Substitutions in a minibinder against a TIGR02584 family CRISPR-associated protein

The target was a TIGR02584 family CRISPR-associated protein from Betaproteobacteria.

Target sequence: MGGHQGHPASYQRRVLLVVSGLSPQIVTETIYALALAGESRFVPTEVHIITTKEGAQKAELSLLSTDLGWFHKLCDDYQLPAIAFNRDHIHVMQDANGQDMSDIRSIEDNSAAADYITAQVRAFSSDDKCALHVSIAGGRKTMGFYLGYALSLYGRPQDRLSPGLRQLMT

Starting binder: MKELFSYLSPDEIRDEEGRSLYVFFITVEYFVEDDSELDELAEVLKRLKDKAKGKLKYVVEKVLEELEENPSGESVIELLKRVLE

Here is the predicted structure of the unmutated complex.
């Protein structure tokens, strides 16, 4: 009904933004659920991860490894269209001292994580050609909250939130 | 179910305020499945409440009040259901 508010899948730039911790398989599970399992298919054109220093190392190794990376296997096994996802799309949060965040142990680190996540959402949501899909199932629950809250502040009609893989898969 | 909850899909929510509240409710619902991080929730909301506007800001402030008085996931969800009715 509305004028130029298209469905997310119709946008040229379709971003999946995920928070992830030490278990990066949530990323490939989310791609599968959005692109293949649901009735409203959303195939990202690019994937971005927000994580910790250690989470980034695990994500690069387990998802993007040339031989055995789970992202490459998913795309090949299901013949997905090209999806941009490389280590430049793995974003390591900065702690209160401006250093790569290894663990969220303090109130100051939580605030820095929230600010970082909010800035990322705001940056994507400022691109009118982008449909942003955020997934809050990964990482610590507080990271998922920061992501969802940022979307509640800056989300646009084309933007979507996935509250959990269980809800997506049922 | 109240008007907000009758919009189970964002495609059916036409106004910016309604979409913001929908996203916020789903986010809180996911988070409070487990009570273990309610103090962190309160701290984040305190720092970010002034970025919210309109009814979203009112709802955020009500969640903060509830967390101070009755810090549980169940009480927050009951509050949200009442406020969003």

All structures and binding effects here were computed, and none was measured in a laboratory.

Design 1. F31Y changed a residue in the binder's first helix that packed against target K141, T142 and F145. Binding was predicted to improve, and this became the working design. The tyrosine touched the same residues, so the contacts did not explain the gain. Possibly a ring with a polar tip suited this partly polar patch.

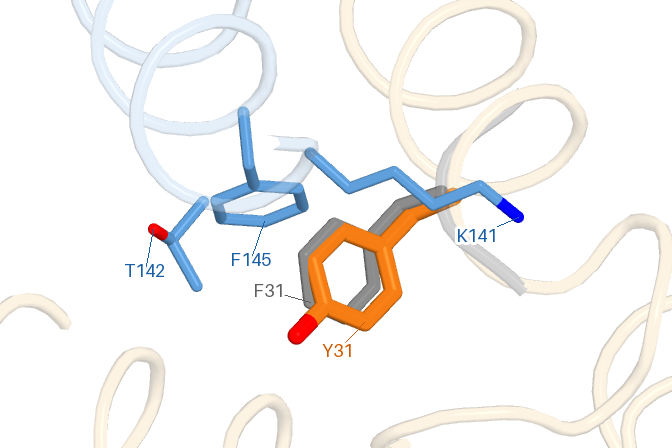
F31Y beside target K141, T142 and F145, with the old side chain in gray, the new one in orange and target residues in blue. The close-ups each come from a single predicted structure, whose polar contacts are dashed; the text follows the consensus of the predictions, so the two can differ.

Design 2. V44A shortened a second-helix residue that lay against target F145 and Y146. The prediction was better than for the working design, so A44 was carried forward with Y31. Alanine touched only F145. Binder Y30 traded its hydrogen bond to the target backbone at A137 for one at P163, and binder E40 left target T142, while binder loop residues S36 and E37 engaged target K141. The smaller side chain may have let the binder settle differently.

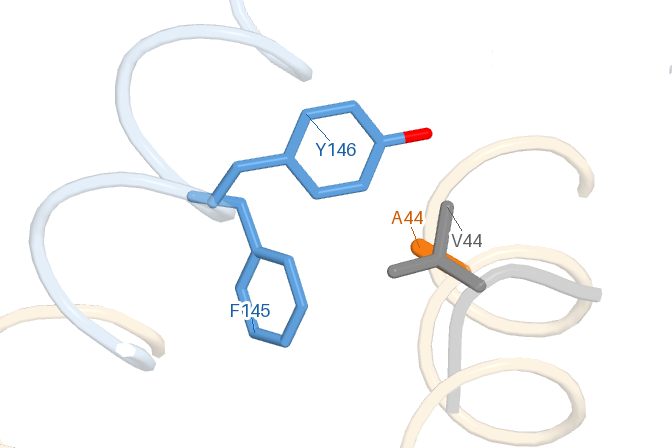
V44A with target F145 and Y146.

Design 3. D11N removed the charge from a binder loop residue that formed a salt bridge with target R160. The variant was predicted to be strongly affinity-lowering and was dropped. Asparagine found no steady partner, and the binder's Y30 and E37 lost their respective contacts with target P163 and K141. Since the side chains are similar in size, the negative charge was probably what mattered.

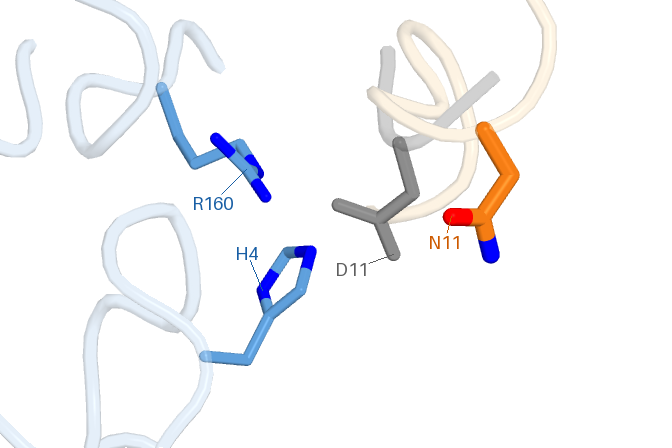
D11N with target H4 and R160.

Design 4. V23I added a carbon to a first-helix residue resting on target L151 and S152. For this variant, predicted binding deteriorated, and valine stayed. Isoleucine kept both neighbors, but binder Y30 returned to target A137 and binder S36 let go of target K141. The extra bulk may have undone part of the repositioning seen with V44A.

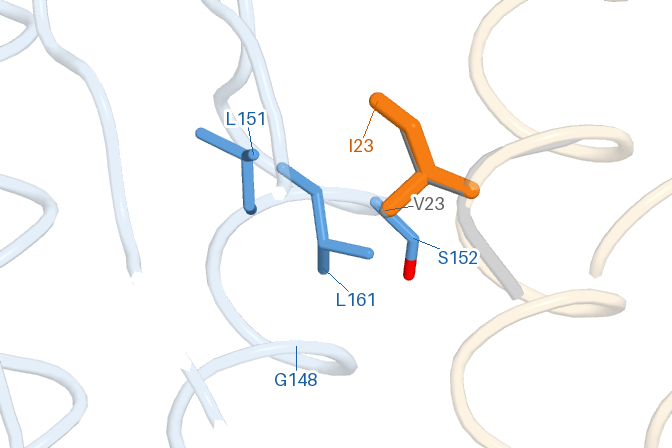
V23I among target G148, L151, S152 and L161.

Design 5. E37N replaced a binder loop glutamate that lay against target K141. It came out far worse than the working design in the prediction and was discarded. Asparagine made no lasting contact, and the backbones of binder Y31 and S36 lost their hydrogen bonds to K141. Glutamate's reach, its charge or both probably helped hold the loop against the lysine.

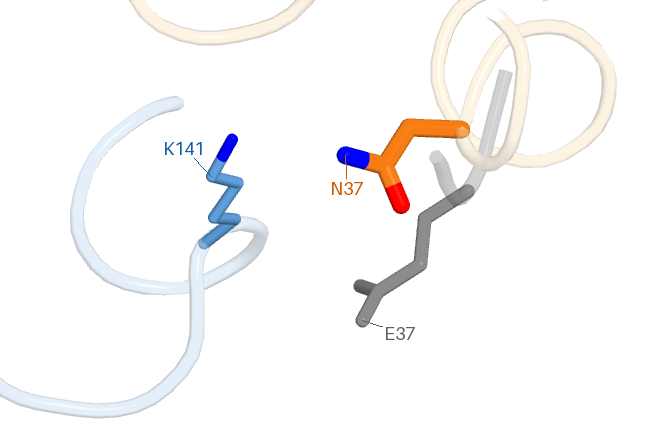
E37N near target K141.

Design 6. F24E put an acid in place of a first-helix ring that packed on target Y149. The substitution was predicted to lower affinity sharply and was not kept. No reliable bound arrangement emerged, so new contacts could not be read. Losing aromatic packing and putting a charge on a hydrophobic face were plausible causes.

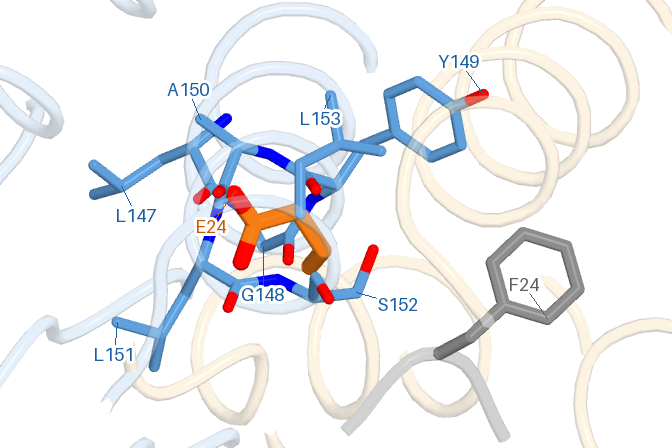
F24E laid onto the working design's pose, beside target residues L147 through L153.

Design 7. V60I enlarged a residue in the binder's third helix that also touched target Y149. Modelled binding deteriorated greatly, and V60 remained. Isoleucine still reached Y149, yet binder Y30 and S36 lost their respective hydrogen bonds to target P163 and K141. The site seemed to have little spare room, so even a conservative change could have disturbed the fit elsewhere.

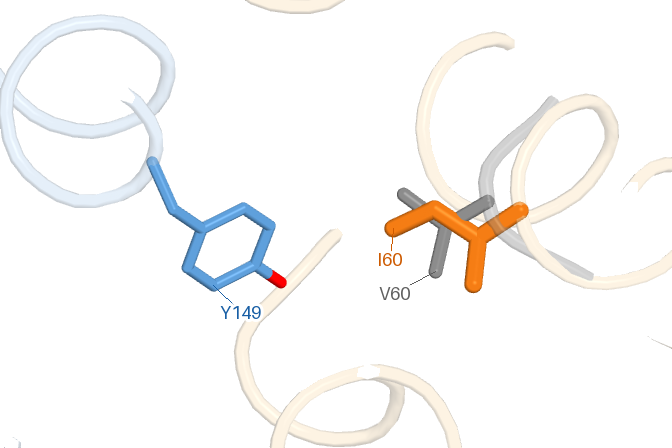
V60I against target Y149.

Design 8. Y31L removed the binder ring that covered target K141, T142 and F145. Against the working design, the computed result was much worse, so tyrosine was retained. Leucine kept K141 and F145 but lost T142 and the backbone hydrogen bond to K141. Binder S36 also released K141, and binder Y30 switched back to target A137. Taken with F31Y, this suggested that the patch favored a broad aromatic side chain.

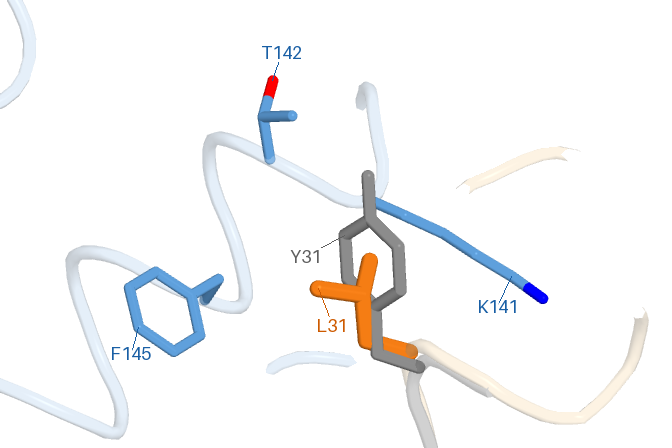
Y31L with target K141, T142 and F145.

Design 9. Y30V replaced the binder tyrosine that packed on target I136, A137 and P163 and hydrogen-bonded to the P163 backbone. The variant was predicted to be severely affinity-lowering and was set aside. The model could not place the binder with confidence. Valine was probably too short to span these target loops, and it had no hydroxyl to offer.

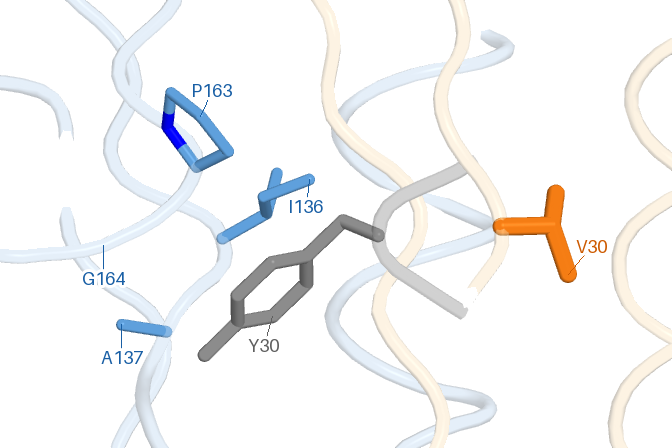
Y30V overlaid on the working design's pose, with target I136, A137, P163 and G164.

Design 10. R47I changed a second-helix arginine that touched target S111 and hydrogen-bonded to target Y146. Predicted binding persisted about unchanged, and the working design kept R47. Isoleucine gave up the hydrogen bond and packed on target N110 and S111. Binder V28 and L48 picked up target F145, and binder K51 formed a salt bridge with target D115, which may have offset the loss.

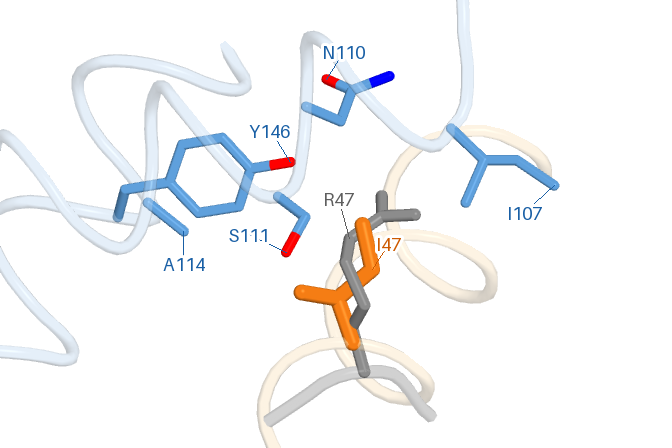
R47I with target I107, N110, S111, A114 and Y146.

Design 11. R19Y put a ring on the binder's first helix where arginine had leaned on target P157. The prediction was worse than for the working design, so it was not adopted. Tyrosine packed on target G155, R156 and D159 and hydrogen-bonded to the D159 backbone. However, the P157 contact disappeared, as did those of binder Y30 with the target P163 backbone and binder E37 with target K141. The richer local contacts apparently came at a cost to the overall fit.

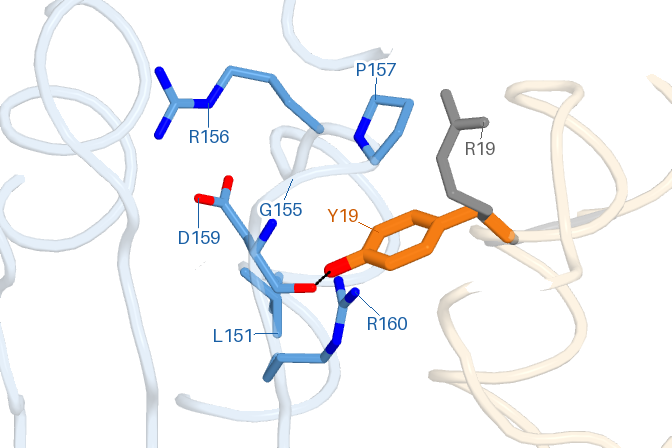
R19Y with target L151, G155, R156, P157, D159 and R160.

Design 12. R19E reversed the charge of the same binder arginine on target P157. Binding was expected to deteriorate badly, and R19 stayed. Glutamate only grazed target R156, D159 and R160, and the binder shifted, with its Y30 contacting target K141 while its S36 and E37 lost contacts there. Both replacements gave up P157, suggesting that arginine's long, flexible chain fitted best. Repulsion from target D159 may have added to this larger loss.

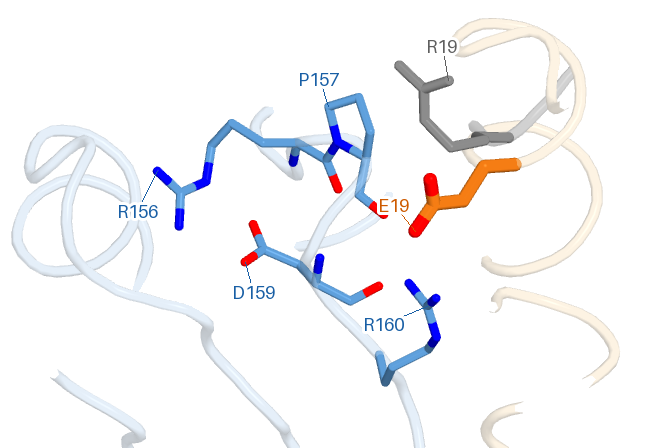
R19E near target R156, P157, D159 and R160.

Design 13. V60Q made the binder's third-helix contact with target Y149 longer and polar. The variant was predicted to be strongly affinity-lowering and was rejected. It yielded no trustworthy model of the complex. As with isoleucine, added size may have been the problem, here compounded by an amide in a nonpolar spot.

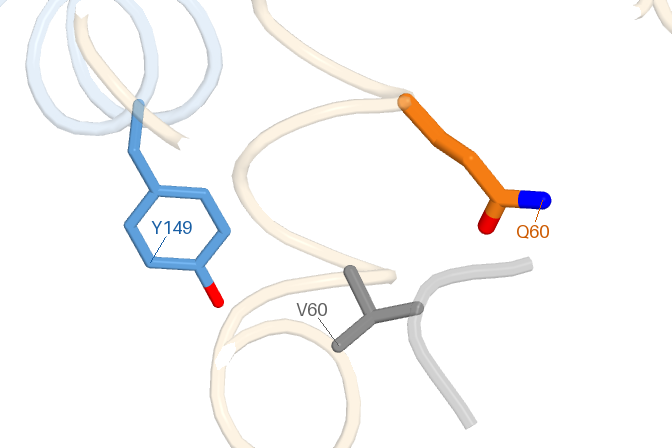
V60Q placed on the working design's pose, next to target Y149.

Design 14. S36G removed the side chain of a binder loop serine that hydrogen-bonded to target K141 through both its hydroxyl and its backbone. It fared worse than the working design in the prediction, and serine was kept. Glycine hardly reached K141 and the binder moved. Binder D34 exchanged its salt bridge to K141 for a backbone hydrogen bond, while binder Y31 and E37 lost contacts with that lysine. The missing hydroxyl and added flexibility probably loosened the loop.

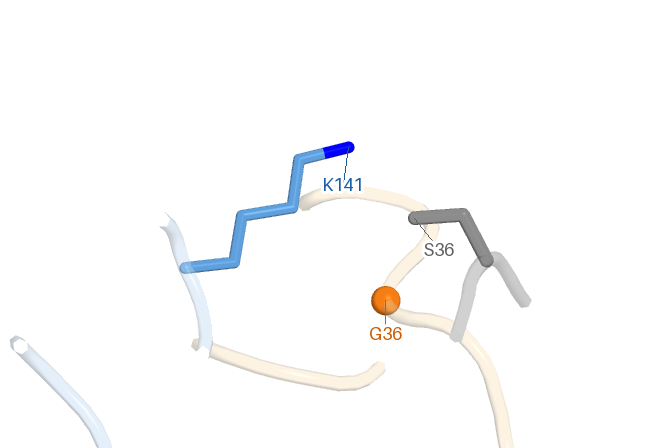
S36G and target K141, with the old binder laid onto the new pose.

Design 15. D34G removed the binder loop aspartate that formed a salt bridge with target K141. The substitution was predicted to lower affinity greatly and was not carried forward. No dependable binding pose was found. The lost charge, a floppier loop or both could have been responsible.

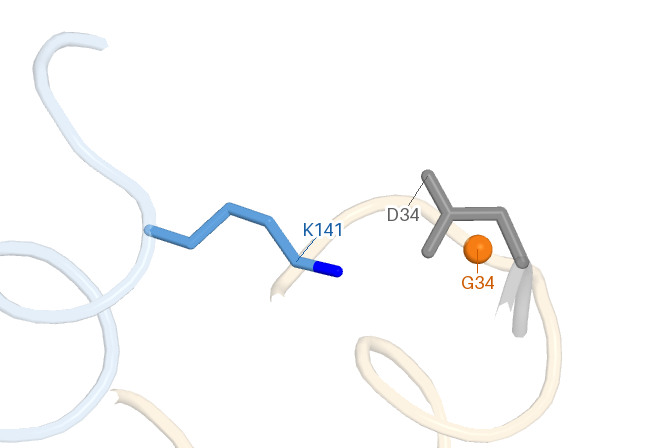
D34G superimposed on the working design's pose, near target K141.

The best design overall was F31Y+V44A, which had a confidently modelled interface and was predicted to bind far better than the starting binder.

Final binder: MKELFSYLSPDEIRDEEGRSLYVFFITVEYYVEDDSELDELAEALKRLKDKAKGKLKYVVEKVLEELEENPSGESVIELLKRVLE

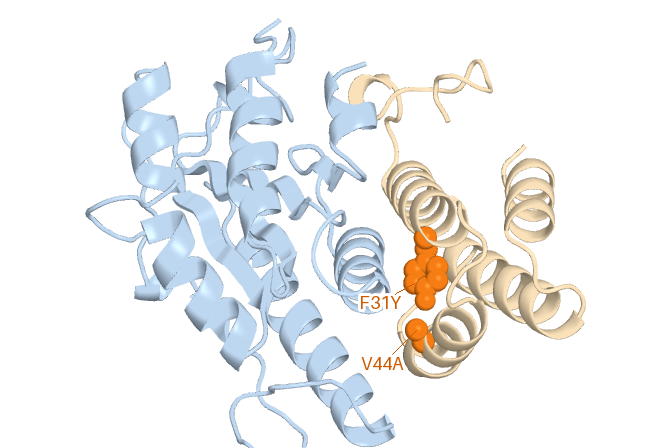
The final complex, with the target in pale blue, the binder in pale orange and the changed side chains at binder positions 31 and 44 as orange spheres.

Overall, the predictions favored aromatic side chains on the binder's first helix: F24 against target Y149, Y30 against target I136, A137 and P163, and Y31 across target K141, T142 and F145. Beside them, they favored small nonpolar binder residues, with A44 on target F145, V23 on target L151 and S152, and V60 on target Y149. Both targeted positive charges wanted acidic partners, with binder D11 at target R160 and binder D34 and E37, supported by S36, at target K141. Arginine was preferred at binder position 19, whereas position 47 tolerated isoleucine.

The predictions argued against extra bulk at binder positions 23, 44 and 60, replacing the rings at 24, 30 and 31, neutralizing those acids, or putting glycine at 34 or 36. Most poorer variants that could still be modelled lost the hydrogen bond from binder Y30 to target P163 along with part of the grip on target K141, so both are worth checking even after a distant substitution.